Client: Which surface does this nanobody cover? The target is a death-on-curing family toxin from Gammaproteobacteria.

Target sequence: MDELSVYYFDVSHAISLHDWIIQETGGLPGIYPDGKGKLESMLEHIKNDVYYPTFEEKLVHLIYSINKLHIFLDGNKRSSLVLANYLLELNGYDYCIKSFLLKWKISLFGLPKVK

Starting nanobody, our first template: QVQLQESGGGLVQAGGSLRLSCAVSGSTSDINVMDWYRQAPGKQRELVASLTRSGLEIYADSVKGRFTITRDNAKNTVYLQMNSLKPEDTAVYYCHAKSRRPGYGGSIVDYWGQGTQVTVSS

The predicted pose of the binder on its target:
């Protein structure tokens, strides 16, 4: 068997994590009126193995899409990295949020643009 | 293997507090996520709170600001502190663990406790 077995989070988990990020690090809470639908559609889209055949491709697209789509009122870059960390942990990878936050402060200017 | 045992449920008046405990035994080093779920009669089981190995905290909207998930690694116990309880919080509460089998790329396994009843009287 060669199928990619990935555990995903849903839109409600993503919004809860954004709220937690804002509470812990500051900024404006909340999501734009069309942000929930955009986020839900993106989360369904990354499940498609034809477009995103590897876990890494799914992870990279998650990060870029949250930044490109302007889902939240504030904290989209922070949220993209924390949500990426959450996806990693759901799938058994050992990453910690401190490493993601450090990389976020150092490398966010290098994030590729979504095509 | 992982075993989960909930305790601390009971009857409490609205506005009161309870602390649920989930004792975790077995292969605890492979646990990536610990959760509390709840199920009220006639409703679907819903996520209440989640705590990842790296310390990310996730809460259902209905409990934000009132419930806190914590872990005591020395005791291998996960807690749910429930404050400002409402009748709507009445449910069976389940501890849940998501664990990766040894080896990279191994399957993710779900473990469930038997549940503990929380009843909030008005």
């Amino acid at each position: 068997m060669d199928e990619l077995s990935v555990y995903y989070f849903d839109v409600s988990h993503a919004i809860s994590l954004h709220d937690w990020i804002i509470q812990e690090t500051g900024g404006l809470p909340g999501i734009y009126p069309d942000g929930k639908g955009k986020l839900e559609s993106m989360l369904e889209h990354i499940k498609n193995d034809v477009y995103y055949p590897t876990f890494e491709e799914k992870l990279v697209h998650l990060i870029y899409s949250i930044n490109k789509l302007h889902i939240f009122l504030d904290g989209n870059k922070r949220s993209s990295l924390v949500l990426a960390n959450y996806l990693l942990e759901l799938n058994g990878y050992d990453y910690c949020i401190k490493s993601f936050l450090l990389k976020w402060k150092i490398s966010l200017f290098g994030l590729p643009k979504v095509k | 293997q992982v075993q989960l045992q909930e305790s601390g449920g009971g009857l409490v008046q609205a506005g009161g507090s309870l602390r649920l405990s989930c004792a975790v035994s077995g292969s605890t080093s492979d646990i990536n996520v610990m959760d509390w779920y709840r199920q009220a009669p006639g409703k679907q089981r819903e996520l209440v709170a989640s705590l990842t190995r790296s310390g990310l905290e996730i809460y259902a909207d209905s409990v934000k600001g009132r419930f806190t998930i914590t872990r005591d690694n020395a005791k291998n116990t996960v807690y749910l502190q429930m404050n400002s309880l409402k009748p709507e919080d009445t449910a069976v509460y389940y501890c849940h663990a998501k664990s990766r089998r040894p080896g990279y790329g191994g399957s993710i396994v779900d473990y469930w406790g038997q549940g503990t009843q929380v009843t909030v009287s008005s």

Consultant: A largely helical face, including the target's His13, Trp20, Tyr86 and Glu89, plus the loop around its Gly92. Numbering is sequential along each chain. The structures and binding effects, however plausible, are predictions rather than measurements.

Client: Suppose S54R and I108W were present. Would the nanobody become a poorer binder?

Consultant: Yes, a far poorer one, by prediction. In the template, CDR2's Ser54 hydrogen-bonds to target Glu89, and CDR3's Ile108 rests against target Tyr7 and Asn91. The mutant cannot be placed reliably. Either larger side chain might crowd the interface.

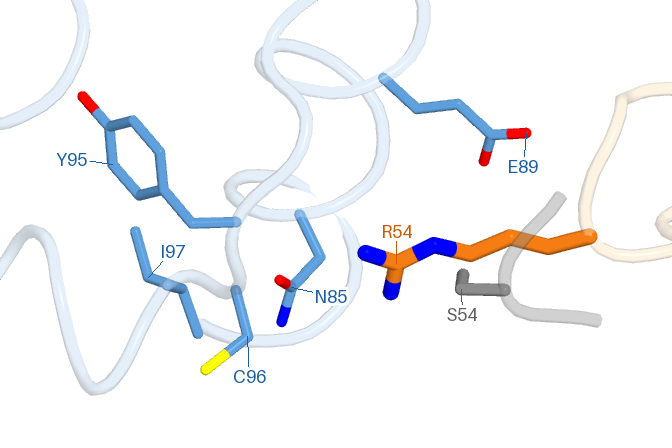
S54R near target Asn85, Glu89 and Tyr95, with the old side chain gray, the new orange and target residues blue. Dashes in these pictures mark polar contacts in a single prediction; a bond that most other predictions lack is treated as absent in the text.

Client: Is binding better after L56I and I58Y, or not?

Consultant: Far better, as modelled, so this becomes the template. In CDR2, residue 56 keeps target Trp20, Val82 and Tyr86, trading Leu17 for Asn85. Residue 58 keeps target His13, trading Leu17 and Tyr86 for Ser16. The binder's Asn32 also gains hydrogen bonds to the target backbone. Isoleucine's branching may suit the hydrophobic patch, and tyrosine its polar edge, but their contributions cannot be separated.

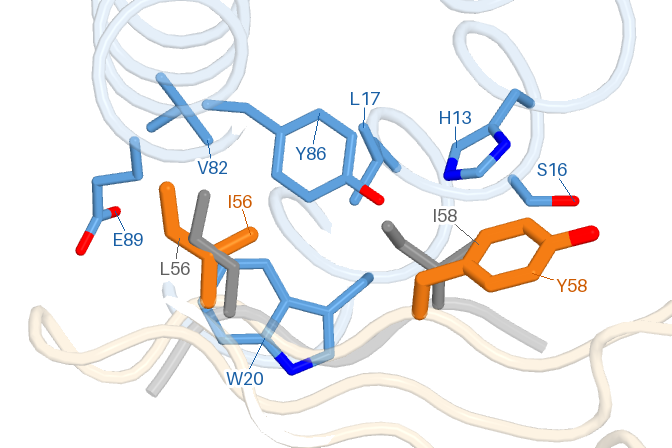
L56I and I58Y with target His13, Ser16, Trp20 and Tyr86.

Client: How should I56L with G106S rank against the template?

Consultant: Far below it in predicted binding, with no dependable pose. Leucine may fit the hydrophobic patch less well, while serine could distort CDR3 where Gly106 makes a backbone hydrogen bond with target Asn91.

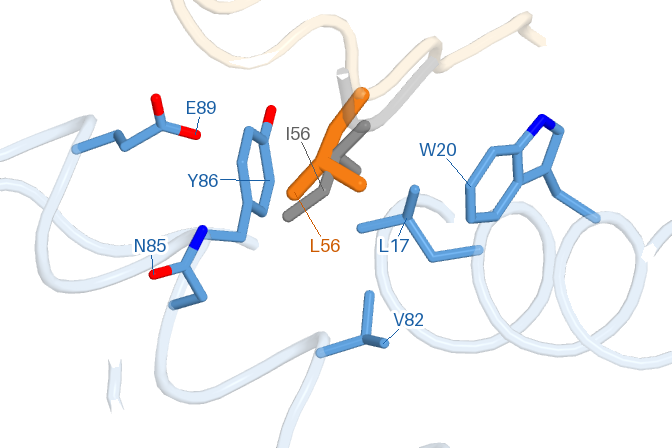
I56L with target Trp20, Val82, Asn85 and Tyr86.

Client: Does binding get worse or better with Y58N and G105V?

Consultant: Worse, the prediction says. The smaller Asn58 keeps target His13 but loses Ser16. CDR3's Val105 settles against target Tyr93, which glycine only grazes, yet the binder's Ile56 shifts from target Trp20 and Val82 toward Leu17. Disturbed CDR2 packing may outweigh the gain.

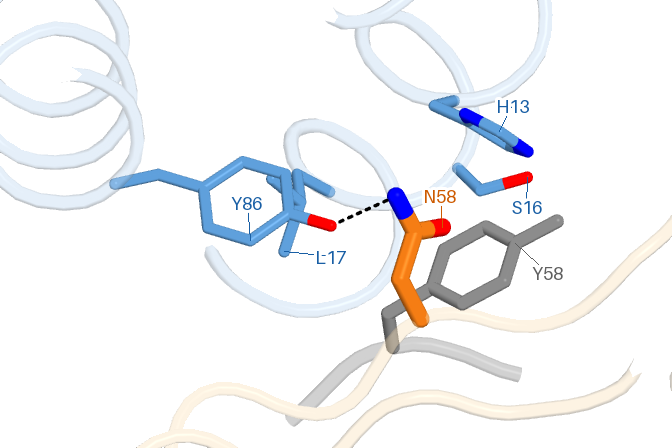
Y58N with target His13, Ser16, Leu17 and Tyr86.

Client: Is the T52H and S54L mutant a stronger or weaker binder?

Consultant: Much weaker is the expectation, and no convincing complex emerges. Both original CDR2 hydroxyls hydrogen-bond to target Glu89. Leucine cannot do that, and histidine may be too bulky where Thr52 meets target Tyr86.

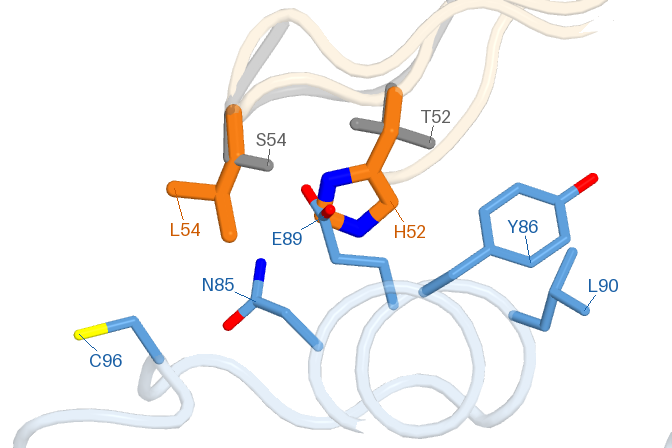
T52H and S54L laid onto the template's pose, near target Tyr86 and Glu89.

Client: After N32H and Y58S, does it bind more or less avidly?

Consultant: Far less avidly in the model, without a trustworthy pose. CDR1's Asn32 hydrogen-bonds to the target backbone at Glu89 and Tyr93, a geometry histidine may not match. Serine at 58 removes the ring lying against target His13 and Ser16.

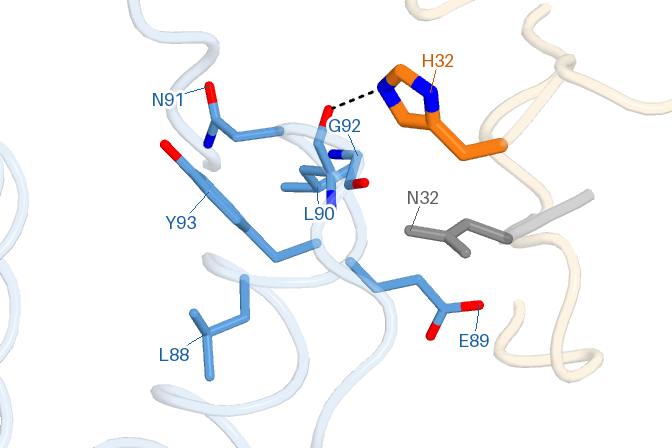
N32H with target Glu89, Gly92 and Tyr93.

Client: Suppose I56N and Y59Q were present. Would binding suffer?

Consultant: Yes, a severe loss is predicted, leaving the placement uncertain. The binder's Tyr59 only brushes target Ser16, so the likelier cause is putting polar asparagine into the hydrophobic patch.

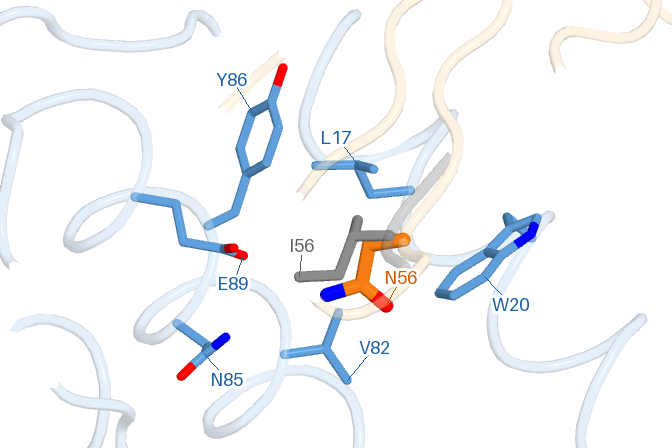
I56N laid onto the template's pose, near target Trp20, Val82 and Tyr86.

Client: Is binding better after E57Q and G103Y?

Consultant: Better, yes, as computed, and both join the template. CDR2's residue 57 loses its charge but stays against target Trp20, while CDR3's residue 103 has no lasting contact before or after. Those contacts don't explain the gain. It may be indirect, since the binder's Arg101 gains packing and a hydrogen bond with target Asn91.

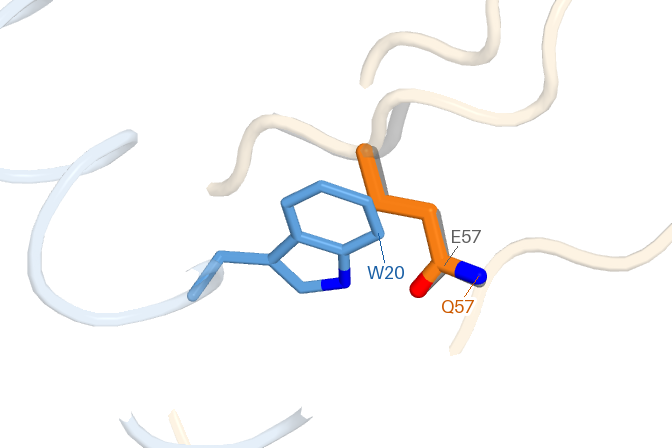
E57Q with target Trp20.

Client: Where does V33S with K98R rank?

Consultant: Below the template, by prediction. CDR1's Val33 touches target Glu89 and Leu90, whereas serine holds neither. CDR3's residue 98 moves from target Leu90 to Tyr7. Uncovering that leucine probably costs more than a new salt bridge from binder Arg100 to target Asp94 returns.

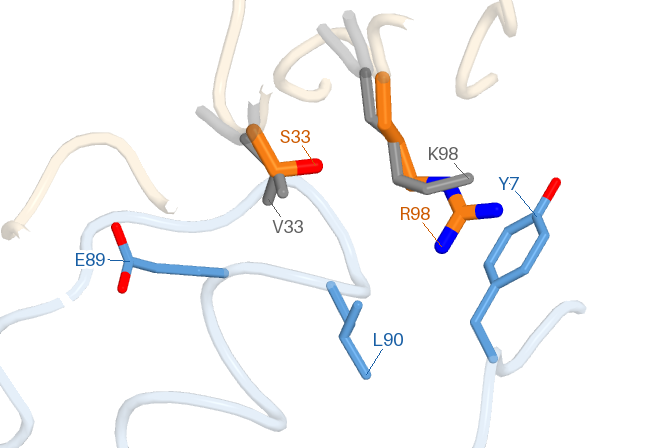
K98R and V33S with target Tyr7, Glu89 and Leu90.

Client: Can you tell me whether S54H with R101T binds worse or better?

Consultant: Much worse is expected, with no settled pose. Histidine may not fit Ser54's place beside target Glu89. Threonine is probably too short to replace CDR3's Arg101, which hydrogen-bonds to the target backbone at Ser5 and Asn91.

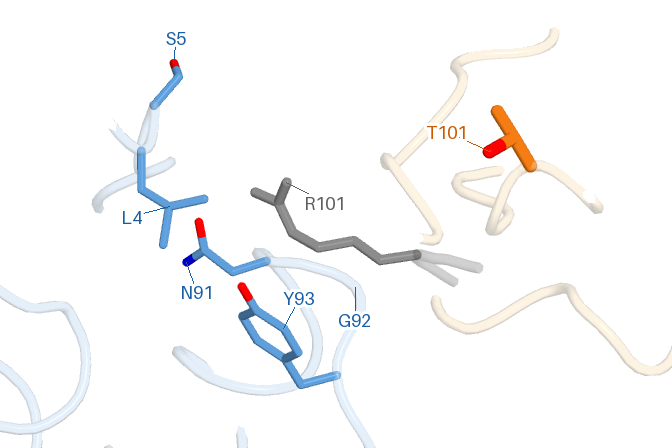
R101T laid onto the template's pose, near target Ser5, Asn91 and Gly92.

Client: Is the V33I and P102A mutant stronger or weaker?

Consultant: Stronger, as modelled, making it the new template. Ile33 keeps target Glu89 and Leu90, perhaps filling the space more fully. CDR3's Ala102 skims target Trp104, whereas proline has no stable contact, and may let the loop relax. Either replacement could be responsible.

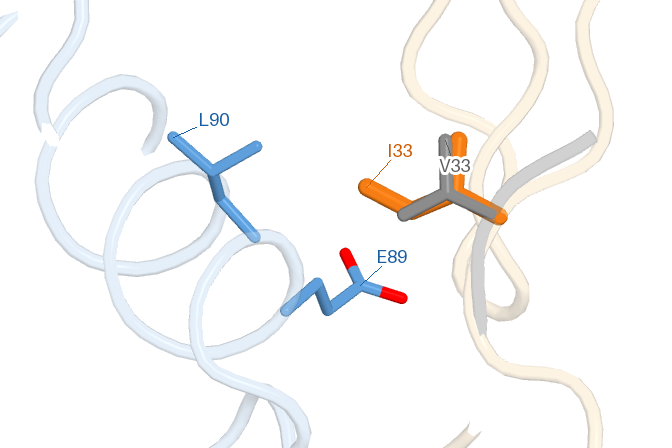
V33I with target Glu89 and Leu90.

Client: After T52V and S54R, is binding more or less avid?

Consultant: Far less, the prediction suggests, and no reliable arrangement appears. Valine keeps threonine's shape but lacks the hydroxyl for target Glu89. Arginine could in principle pair with that glutamate, but may be too long here.

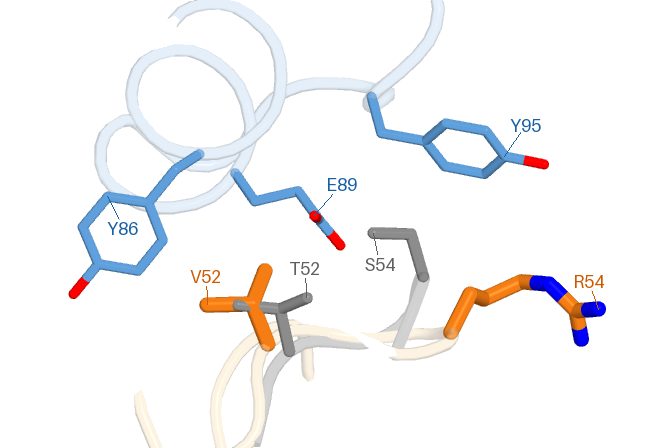
S54R and T52V laid onto the template's pose, near target Tyr86, Glu89 and Tyr95.

Client: Would I56L with Y103S make a poorer binder?

Consultant: Yes, a far poorer one in the model. Leu56 keeps target Trp20, Val82 and Tyr86 but loses Asn85, and residue 103 loses a faint touch on target Trp104. Such small changes don't explain so large a drop.

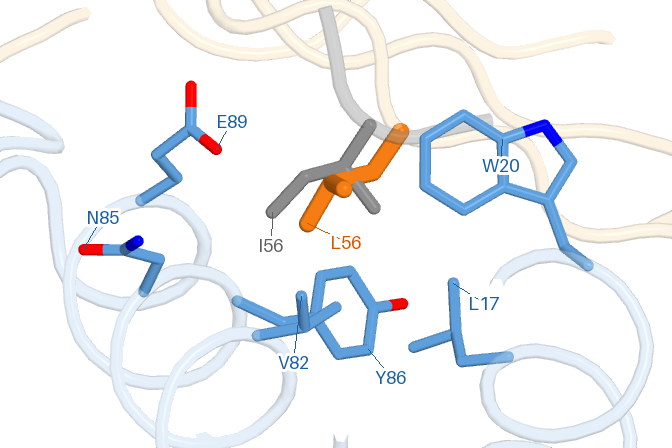
I56L among target Trp20, Val82, Asn85 and Tyr86.

Client: Is binding better after R101N and V109Y, or not?

Consultant: No, it's predicted to be far worse. Asn101 loses arginine's whole network with target Ser5, Asn91, Gly92 and Tyr93, and the binder's Asn32 and Tyr104 lose hydrogen bonds too. CDR3's residue 109 has no steady contact either way, so shortening residue 101 is the likelier cause.

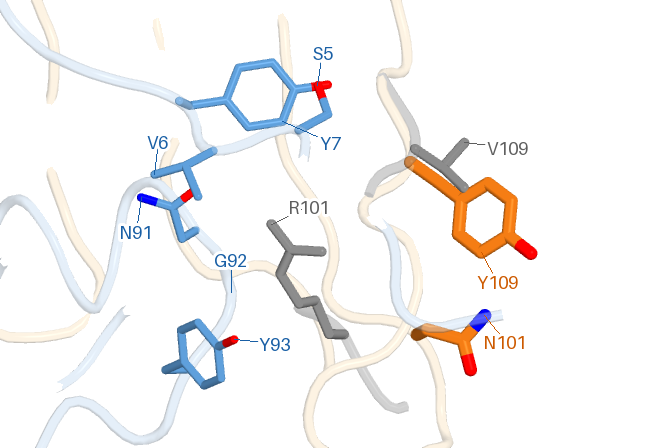
R101N and V109Y with target Ser5, Asn91, Gly92 and Tyr93.

Client: How should Y103F with G105I rank?

Consultant: Below the template, as computed. Phe103 no longer grazes target Trp104. Ile105 leans on target Tyr93 but gives up glycine's backbone hydrogen bond to it, and the binder's Arg101 loses target Ser5. Glycine may allow a loop shape that valine and isoleucine resist.

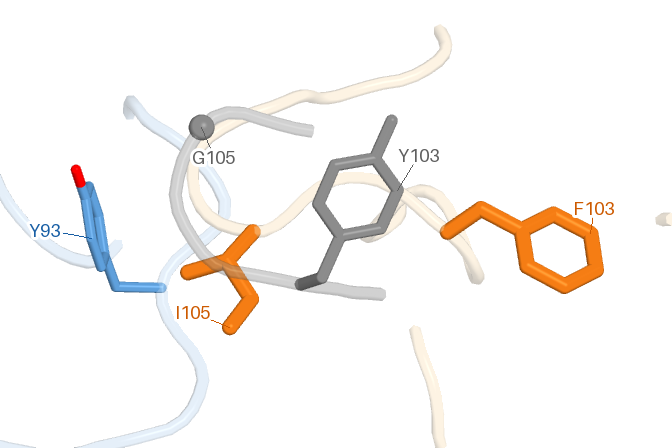
G105I and Y103F near target Tyr93, with the template laid onto the mutant's pose.

Client: Does binding get worse or better with I56L and Y103G?

Consultant: Much worse, by prediction, with no credible placement. Glycine removes the ring near target Trp104 and may loosen CDR3. Every return to Leu56 fares badly, suggesting the patch prefers isoleucine, though another replacement always accompanies it.

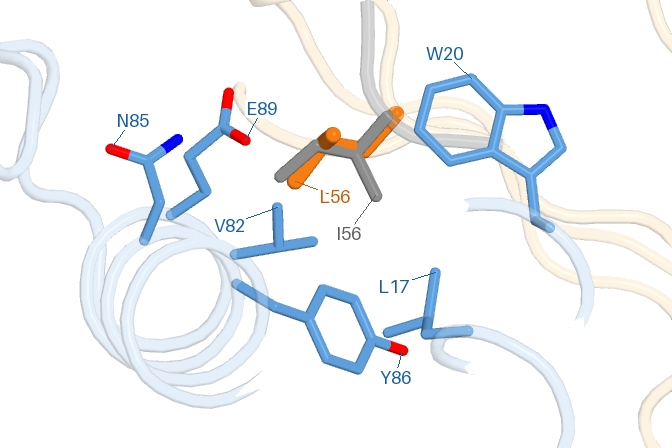
I56L beside target Leu17, Trp20, Val82 and Tyr86.

Client: Is the R53G and G55A mutant stronger or weaker?

Consultant: Weaker, as modelled. In CDR2, residue 53 keeps its backbone hydrogen bond to target Glu89, and residue 55 still just reaches target Trp20. The contacts leave the loss unexplained.

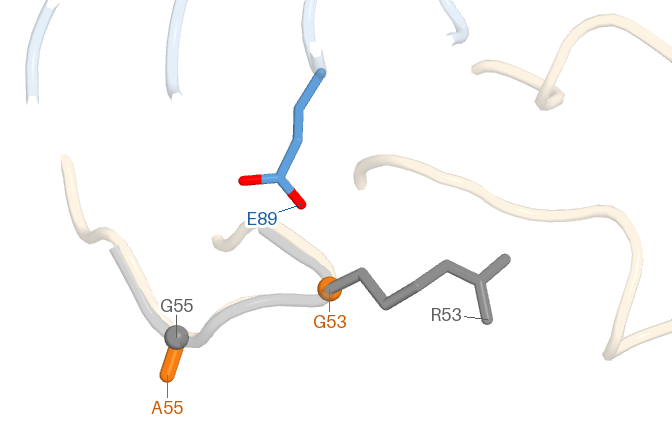
R53G and G55A with target Glu89.

Client: Which design comes out best overall?

Consultant: The one carrying V33I, L56I, E57Q, I58Y, P102A and G103Y, predicted to bind far better than the start.

Its sequence: QVQLQESGGGLVQAGGSLRLSCAVSGSTSDINIMDWYRQAPGKQRELVASLTRSGIQYYADSVKGRFTITRDNAKNTVYLQMNSLKPEDTAVYYCHAKSRRAYYGGSIVDYWGQGTQVTVSS

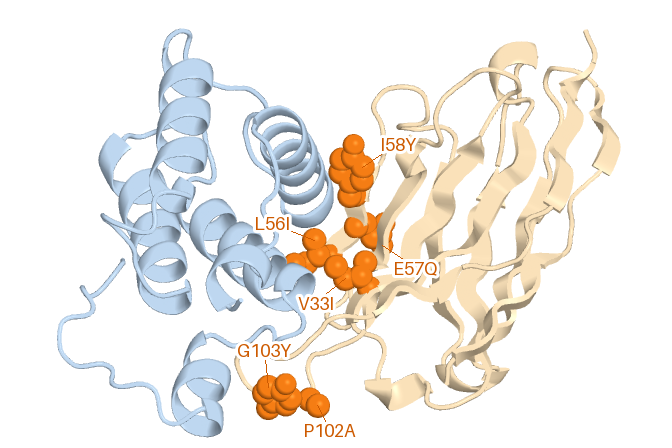
The final complex, target pale blue and binder pale orange, with side chains that differ from the start as orange spheres.

Client: What does this target want from a binder?

Consultant: The predictions favor small hydroxyl side chains at binder positions 52 and 54 for target Glu89, and Asn32 for the nearby target backbone. For packing, they favor Ile56 against target Trp20, Val82 and Tyr86, Tyr58 against target His13 and Ser16, and a branched hydrophobic residue at 33 over target Leu90. In CDR3, they favor the long Arg101 and flexible Gly105 along the target's Asn91 to Tyr93 loop. The binder's Tyr104, never varied, adds aromatic packing and a hydrogen bond to target Glu56.

Because replacements come in pairs, each preference is an inference. The predictions argue against bulk at 52 or 54, leucine or a polar residue at 56, shorter side chains at 33, 58 or 101, and branched ones at 105.